Side-chain swaps in a nanobody against HisH

The target was the HisH subunit of imidazole glycerol phosphate synthase from Shouchella clausii.

Target sequence: MIGIIDYGMGNLHSVSKALERLAIPYFISSDGEELAKAKALILPGVGAFPDAMNILTQTNVQPFLDNWVAENKPLLGICLGMQLLFESSNEHQPTAGLGYLPGRVERFSGTTAEGHAYKVPHMGWNKLEFHRPTPLTEGVPDGYVYFVHSYVVRTETDIVVASSDYYQSVPAIVQKGQVYGMQFHPEKSSTVGMALLKRFGQLVEGN

Starting nanobody, numbered sequentially rather than by an antibody scheme: DVQLQASGGGSVQAGGSLRLSCVASQNISSIVLSGWYRQVPGSQRERVALIKSRGTIYAGSVEGRFTISRDNAKNSIYLQMNNLKPEDSAVYYCRAFIDSDYWGQGTQVTVSS

The predicted pose of the binder on its target:
Amino acid sequence: MIGIIDYGMGNLHSVSKALERLAIPYFISSDGEELAKAKALILPGVGAFPDAMNILTQTNVQPFLDNWVAENKPLLGICLGMQLLFESSNEHQPTAGLGYLPGRVERFSGTTAEGHAYKVPHMGWNKLEFHRPTPLTEGVPDGYVYFVHSYVVRTETDIVVASSDYYQSVPAIVQKGQVYGMQFHPEKSSTVGMALLKRFGQLVEGN
Amino acid sequence: DVQLQASGGGSVQAGGSLRLSCVASQNISSIVLSGWYRQVPGSQRERVALIKSRGTIYAGSVEGRFTISRDNAKNSIYLQMNNLKPEDSAVYYCRAFIDSDYWGQGTQVTVSS
């Protein structure tokens, strides 16, 4: 059974409907004792990095997650939830993240090396380029996923499972041990997104 | 602007110890997080240790041997490195995240077998 962390910042409905469509058992909770009974956790998120970290710290979700990760249990961050897994962000104000993954979160510059403007946020369908095989991506078809974000992760190449191009390399899927992240919205990414969520559910079931 | 001065590197035989220091040019009471990173020529810079208000994080390869600490009164960030191994040889960079990221100039650590 997968636990979806409800800390007040995220579109839990879309993620829940995707899991229901895949017939993956799940529950939603804000309580660490209930969440501790899950086999894997999803950390969703929309909104601002500092607001999310403030809530995680004040509600004691952060200490619970620290222990969860130290026990090498599966954790998947989606969109803002992926960014929270990193060390820091400069969104609105300097903020420390959860720090489970090496790297930091910064805004797209909005300007190419030649000085040409480009749109921020990165919004729309973009192609995934897979870089290394992992169990999470086994059997997942090539294709497009849906992005909507103004801030991008800068991280080590050895944790980047898949990337997209948007005037720079964009880490789209990351993994280190049992900590997973997806910058796009898999619940809104049609065939490719559903395949990825299905693989995550299968890994939780022990395969 | 904050400037970081890294020091304490040097040459040591395997099994030895070194203590790296990173001194800020002015009061850094508002540090959000700080850390130590290392780089071998031709490789990416990798995280060694991170200290934030709520705990510390270590690379698996150094856990139990290295200890990061911070002394706000001295505007300093330290890395105590014990039981050094040849694979620890690298340039070590300190980092302080305040209003932006600030990096030290690096200090060379060389561990001979």

However plausible they look, the structures and binding effects described here were all computed, and none was measured.

1. Following Ile57Val, the complex with the target was predicted to be less stable. Ile57, in CDR2, had rested against the target's Gly99, and the valine variant could not be placed reliably on the target. Glycine has no side chain to meet a partner halfway, so shortening isoleucine by a methyl group may have left it short of that stretch of backbone. The starting design remained the parent sequence.

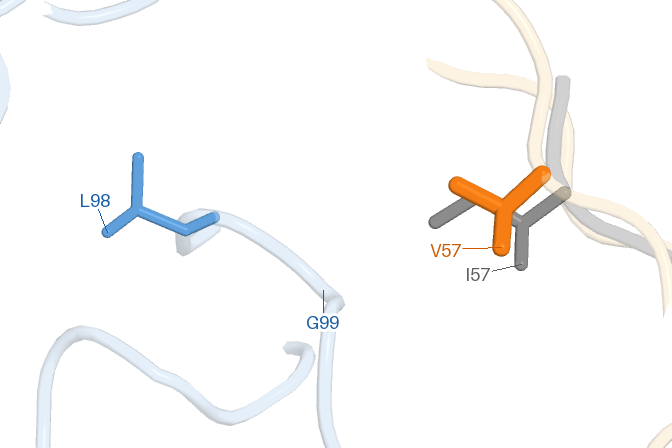
Ile57Val beside the target's Leu98 and Gly99, with the old side chain in gray, the new one in orange and target residues in blue. Each close-up shows one of several predicted models, with close polar atoms joined by dashes; the discussion ignores those that don't recur across predictions.

2. With Leu50Val, predicted affinity was compromised. Leu50, also in CDR2, had lain against the target's Glu87, a loop residue held by the nanobody's Tyr37, Arg47 and Arg95. Valine is shorter and branches closer to the backbone, so it would fill that space differently, but the variant's binding mode was too uncertain to show what had gone wrong. The swap was dropped.

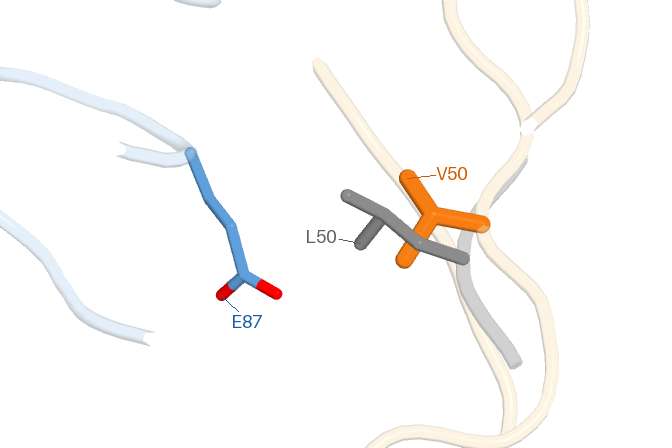
Leu50Val next to the target's Glu87.

3. The computed outcome of Arg54Leu/Arg95Tyr was a severe destabilization of the complex. In the parent sequence, Arg54 of CDR2 leaned on the target's Pro63, while Arg95 of CDR3 formed a salt bridge with the target's Glu87 and a hydrogen bond to its Ser88. No dependable docking arrangement emerged for the variant. Tyrosine cannot replace the charge opposite Glu87, which made it the more obvious suspect, but this variant could not separate the two swaps. Neither was kept.

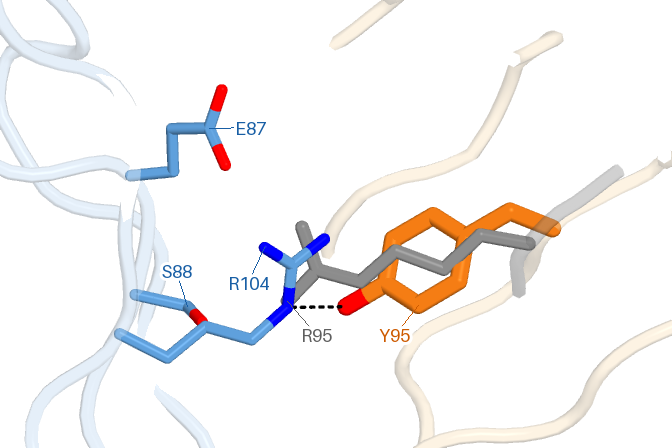
Arg95Tyr with the target's Glu87, Ser88 and Arg104.

4. Think of Leu33Pro/Asp99Gly as a major downgrade to predicted binding. Leu33, in CDR1, had sat against the target's Ser88 and Ala96, whereas Asp99, in CDR3, only grazed the target's Pro94. The variant had no well-defined position on the target. Proline removes a backbone NH and restricts the chain, and glycine loosens it, so either swap could have disturbed its loop. Both were discarded.

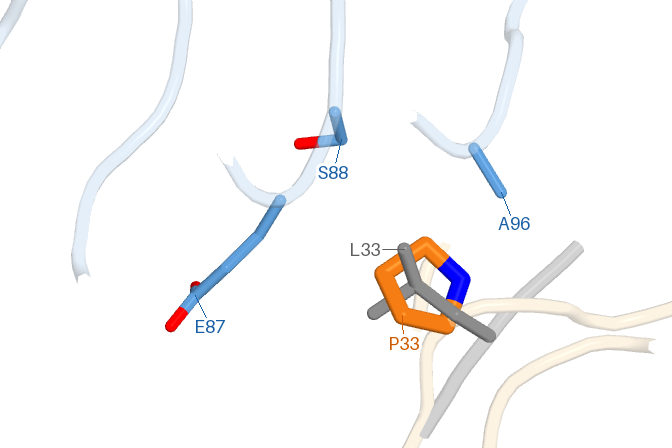
Leu33Pro, with the variant laid onto the earlier design's pose, near the target's Glu87, Ser88 and Ala96.

5. After Arg95Ser, the modelled complex was less stable. Serine is uncharged and far too short to reproduce the arginine's salt bridge with the target's Glu87, and the variant could not be docked with any certainty. Since this swap came alone, it pointed directly to Arg95, and both replacements tried here were consistent with a need for a long, positive side chain. The parent sequence kept its arginine.

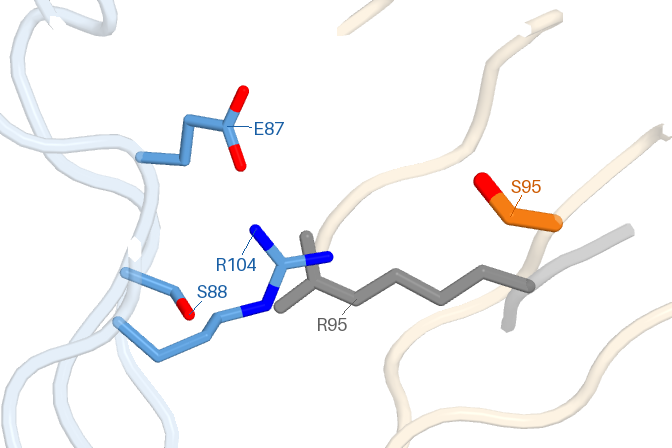
Arg95Ser with the target's Glu87, Ser88 and Arg104.

6. For Lys52Arg, predicted affinity was greatly improved. Lys52, in CDR2, had hydrogen-bonded to the backbone of the target's Gly97 and Leu98. Arginine kept the Leu98 bond and formed a salt bridge with Asp66, on a target helix. Its longer reach and broad guanidinium group probably let it engage loop and helix together. Nearby, the nanobody's Arg54 gained hydrogen bonds to the target's Thr57 backbone and Gln62, and Leu33 shifted from the target's Ser88 to Glu87. Framework Gln44 lost its hydrogen bonds to the target's Thr157, evidently an affordable loss. This variant became the parent sequence.

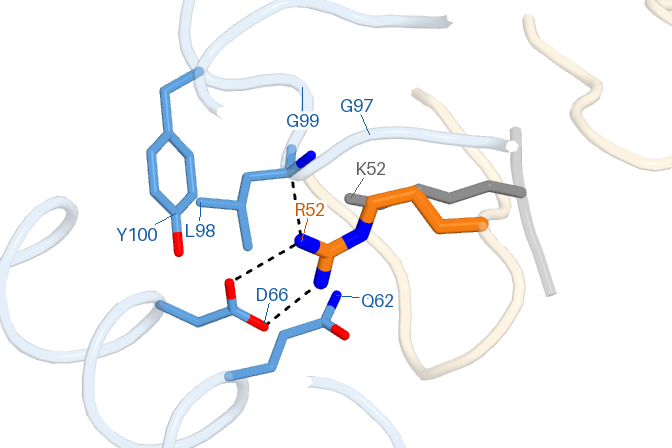
Lys52Arg among the target's Gln62, Asp66, Gly97, Leu98, Gly99 and Tyr100.

7. The predicted effect of Ser53Pro was to stabilize the complex. Ser53, in CDR2, had only brushed the target's Ala96, and the proline ring settled against it. A small nonpolar partner suits an alanine methyl group, and proline may also have stiffened the loop right beside Arg52. The swap was carried forward, giving a parent sequence with both Arg52 and Pro53.

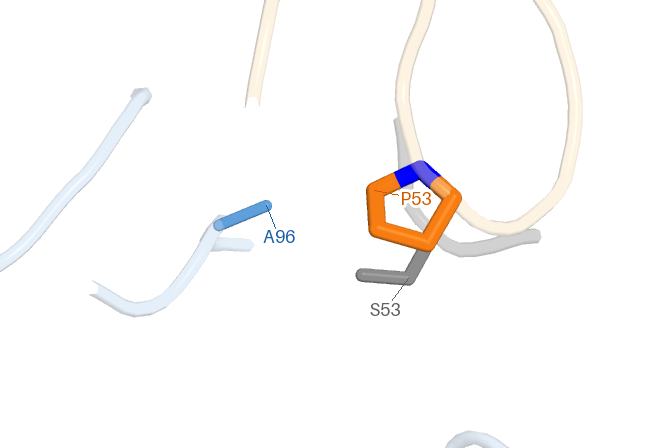
Ser53Pro next to the target's Ala96.

8. Ser34Ala/Thr56Ala can be thought of as a neutral change for predicted binding. Neither position 34 in CDR1 nor position 56 in CDR2 made a persistent contact with the target, before or after, so removing their hydroxyls took nothing directly from the interface. The nanobody's Leu50 lost its contact with the target's Glu87 at no apparent cost. With nothing gained, the parent sequence stayed as it was.

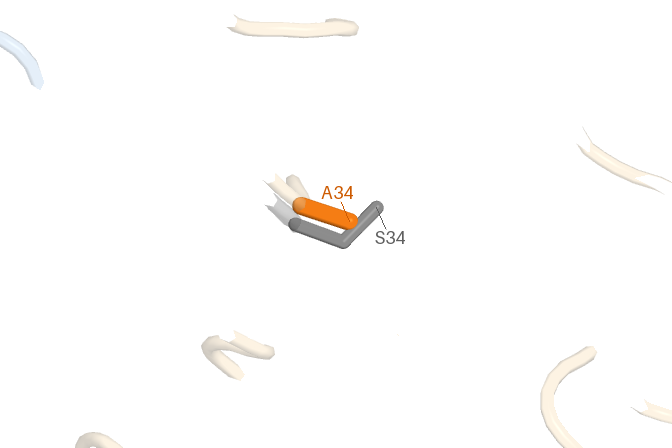
Ser34Ala, with no target residue close enough to be drawn.

9. Following Leu50Val, now on the Arg52/Pro53 background, the complex was predicted to be much less stable. Valine hardly reached the target's Glu87, where leucine had made proper contact. The nanobody's Arg54 also lost its hydrogen bonds to the target's Thr57, Asn60 and Gln62, while Arg95 gained one to the target's Ser88 and Phe97 met its Asn90. The missing Glu87 contact was a poor explanation by itself, since the previous variant had lost it harmlessly. More likely, leucine helped support the conformation of CDR2. The swap was again rejected.

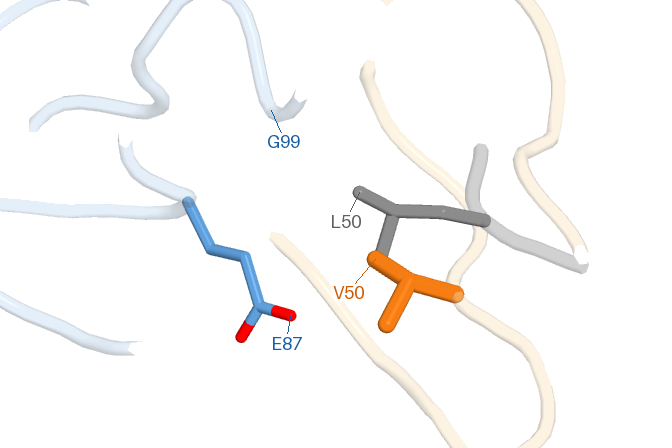
Leu50Val with the target's Glu87 and Gly99.

10. With Ile57Gln/Asp101Leu, modelled affinity was badly compromised. In the parent sequence, Ile57 covered the target's Gly99 and Tyr100, and Asp101 of CDR3 formed a salt bridge with Arg104, on a target strand. The variant put a polar group at the nonpolar contact and a nonpolar group at the charged one, and no trustworthy pose was found. Either mismatch could have been responsible, and neither swap was retained.

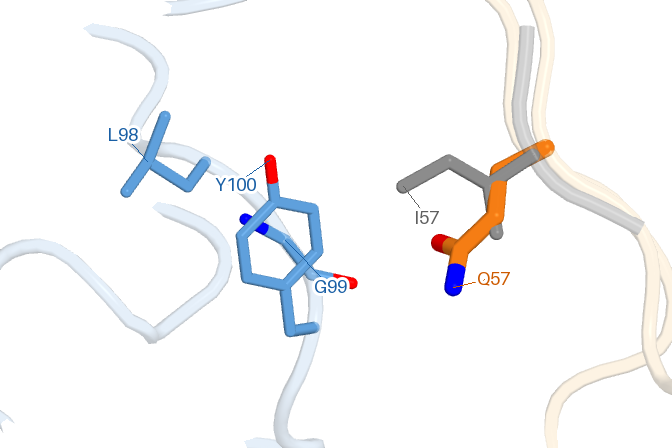
Ile57Gln, with the variant laid onto the earlier design's pose, beside the target's Leu98, Gly99 and Tyr100.

11. The outcome of Phe97Arg/Asp101Asn was a strong predicted destabilization. Phe97, in CDR3, had rested on the target's Ser88 and Pro94, with Asp101 paired to the target's Arg104. The variant's placement was unresolved. Together the swaps removed a negative charge and added a positive one near that arginine, so repulsion was a reasonable guess, although losing the aromatic ring might also have mattered. The parent sequence was unchanged.

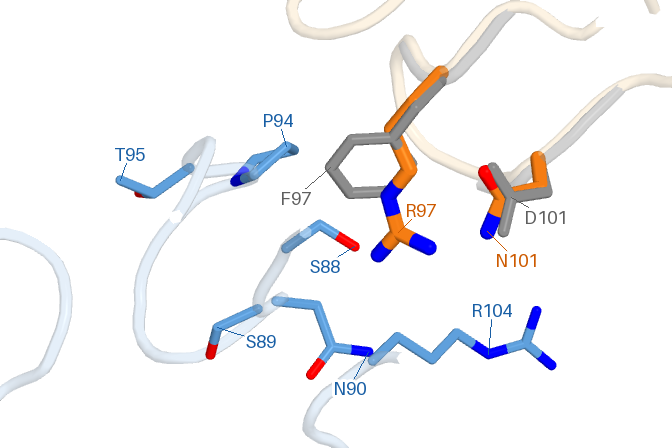
Phe97Arg/Asp101Asn, with the variant laid onto the earlier design's pose, near the target's Ser88, Ser89, Asn90, Pro94, Thr95 and Arg104.

12. Think of Phe97His as roughly neutral for computed binding. Histidine gave up the phenylalanine's packing against the target's Ser88 and Pro94 and hydrogen-bonded to Ser88 instead. Elsewhere, the nanobody's Arg54 gained a hydrogen bond to the backbone of the target's Thr59, and Leu50 slipped off the target's Glu87. The position seemed to accept a flat ring of either polarity, with the new bond perhaps offsetting the lost packing. Phe97 stayed.

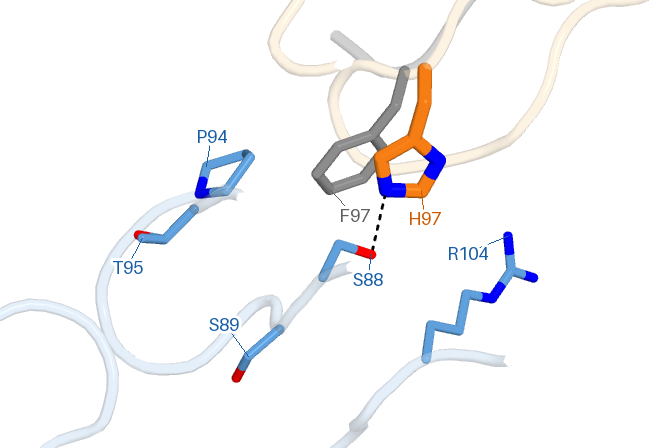
Phe97His with the target's Ser88, Ser89, Pro94, Thr95 and Arg104.

13. After Ile57Gln alone, the predicted complex was far less stable. Glutamine still touched the target's Gly99 and made hydrogen bonds to the backbone of Leu98 and Gly99, but it lost the isoleucine's contact with Tyr100. The nanobody's Arg54 lost its hydrogen bonds to the target's Thr57 and Gln62, though it now leaned on the latter. New contacts from Gln44 to the target's Glu156 and from Arg95 to its Ser88 did not rescue the variant. An amide must shed water to make such bonds, and here they apparently could not replace a well-fitting hydrophobic side chain. This swap could therefore have accounted for the result in variant 10 without Asp101Leu. Ile57 was retained.

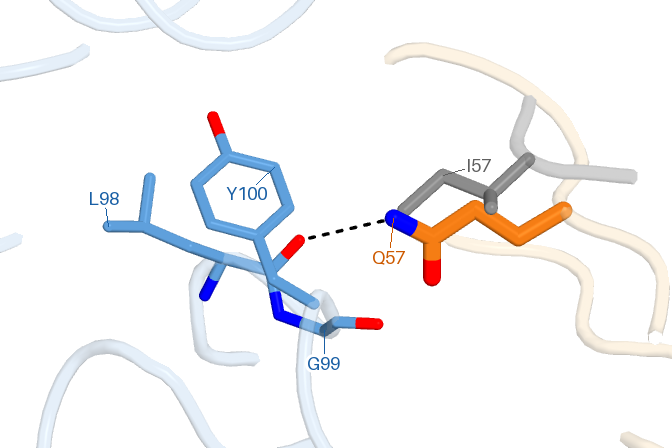
Ile57Gln beside the target's Leu98, Gly99 and Tyr100.

14. For Leu33Ile, predicted affinity was essentially unaltered. Isoleucine met the target's Glu87 and Ala96 just as leucine had, and the only contact lost was again the one between the nanobody's Leu50 and that glutamate. This CDR1 position appeared indifferent to where an aliphatic side chain of this size branched. The swap was not adopted.

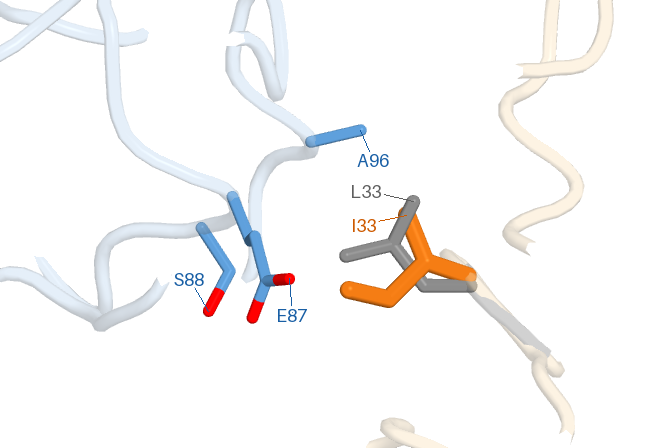
Leu33Ile with the target's Glu87, Ser88 and Ala96.

15. The modelled outcome of Leu33Phe/Arg54Gly was a more stable complex. Phenylalanine lay against the target's Glu87 and Ser88, where leucine had met Glu87 and Ala96. Glycine gave up the arginine's hydrogen bonds to the target's Thr57, Asn60 and Gln62 and its packing against Pro63, and only skimmed that region. The neighbors rearranged: Arg52 took over the target's Ala96 from Pro53, the Pro53 backbone hydrogen-bonded to the target's Gln62, and Phe97 reached the target's Arg104. Leu50 and Ile57 lost their contacts with the target's Glu87 and Gly99, respectively. The larger ring may have filled the interface better, or glycine may have let CDR2 settle, but neither swap was tested alone. Both were kept.

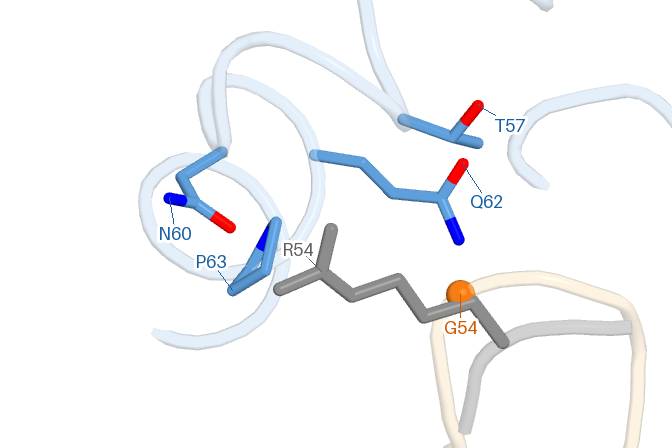
Arg54Gly near the target's Thr57, Asn60, Gln62 and Pro63.

That last variant was the best overall, carrying Leu33Phe/Lys52Arg/Ser53Pro/Arg54Gly. It was predicted to bind far better than the starting nanobody, and its interface was modelled with confidence.

Final sequence: DVQLQASGGGSVQAGGSLRLSCVASQNISSIVFSGWYRQVPGSQRERVALIRPGGTIYAGSVEGRFTISRDNAKNSIYLQMNNLKPEDSAVYYCRAFIDSDYWGQGTQVTVSS

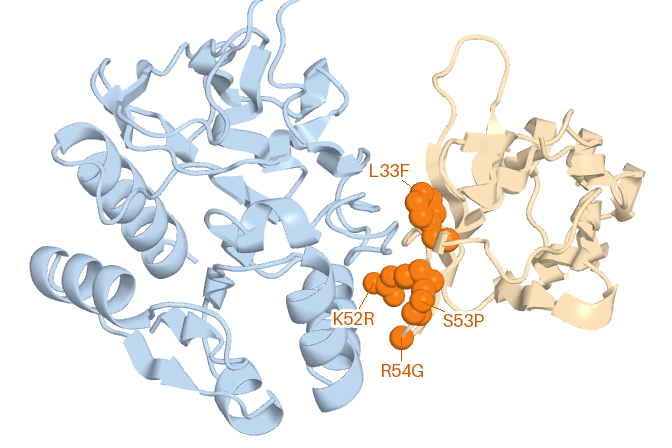
The whole final complex, with the target in pale blue, the nanobody in pale orange and the side chains that differ from the start as orange spheres.

Taken together, the predictions favored a binder that presented positive charge to two of the target's acidic residues. The nanobody's Arg47 and Arg95 paired with Glu87, and Arg47 also bonded to the target's Gly99 backbone. At position 52, arginine was much preferred to lysine, linking the target's Asp66 to its Leu98 backbone.

Around those charges, the models favored nonpolar side chains: Val32 along the target's Pro94, Thr95 and Ala96, Ile57 against its Tyr100, and proline at 53. Position 33 accepted leucine or isoleucine, or phenylalanine when accompanied by Gly54, and position 97 accepted phenylalanine or histidine beside the target's Ser88. Leucine was preferred at 50 even though its direct contact was dispensable.

The predictions argued against removing the charge at 95, putting valine at 50 or 57, or making 57 polar for the sake of extra hydrogen bonds. Proline at 33, glycine at 99, arginine at 97 and loss of Asp101 also called for caution, although each had fared badly only in combination with another swap.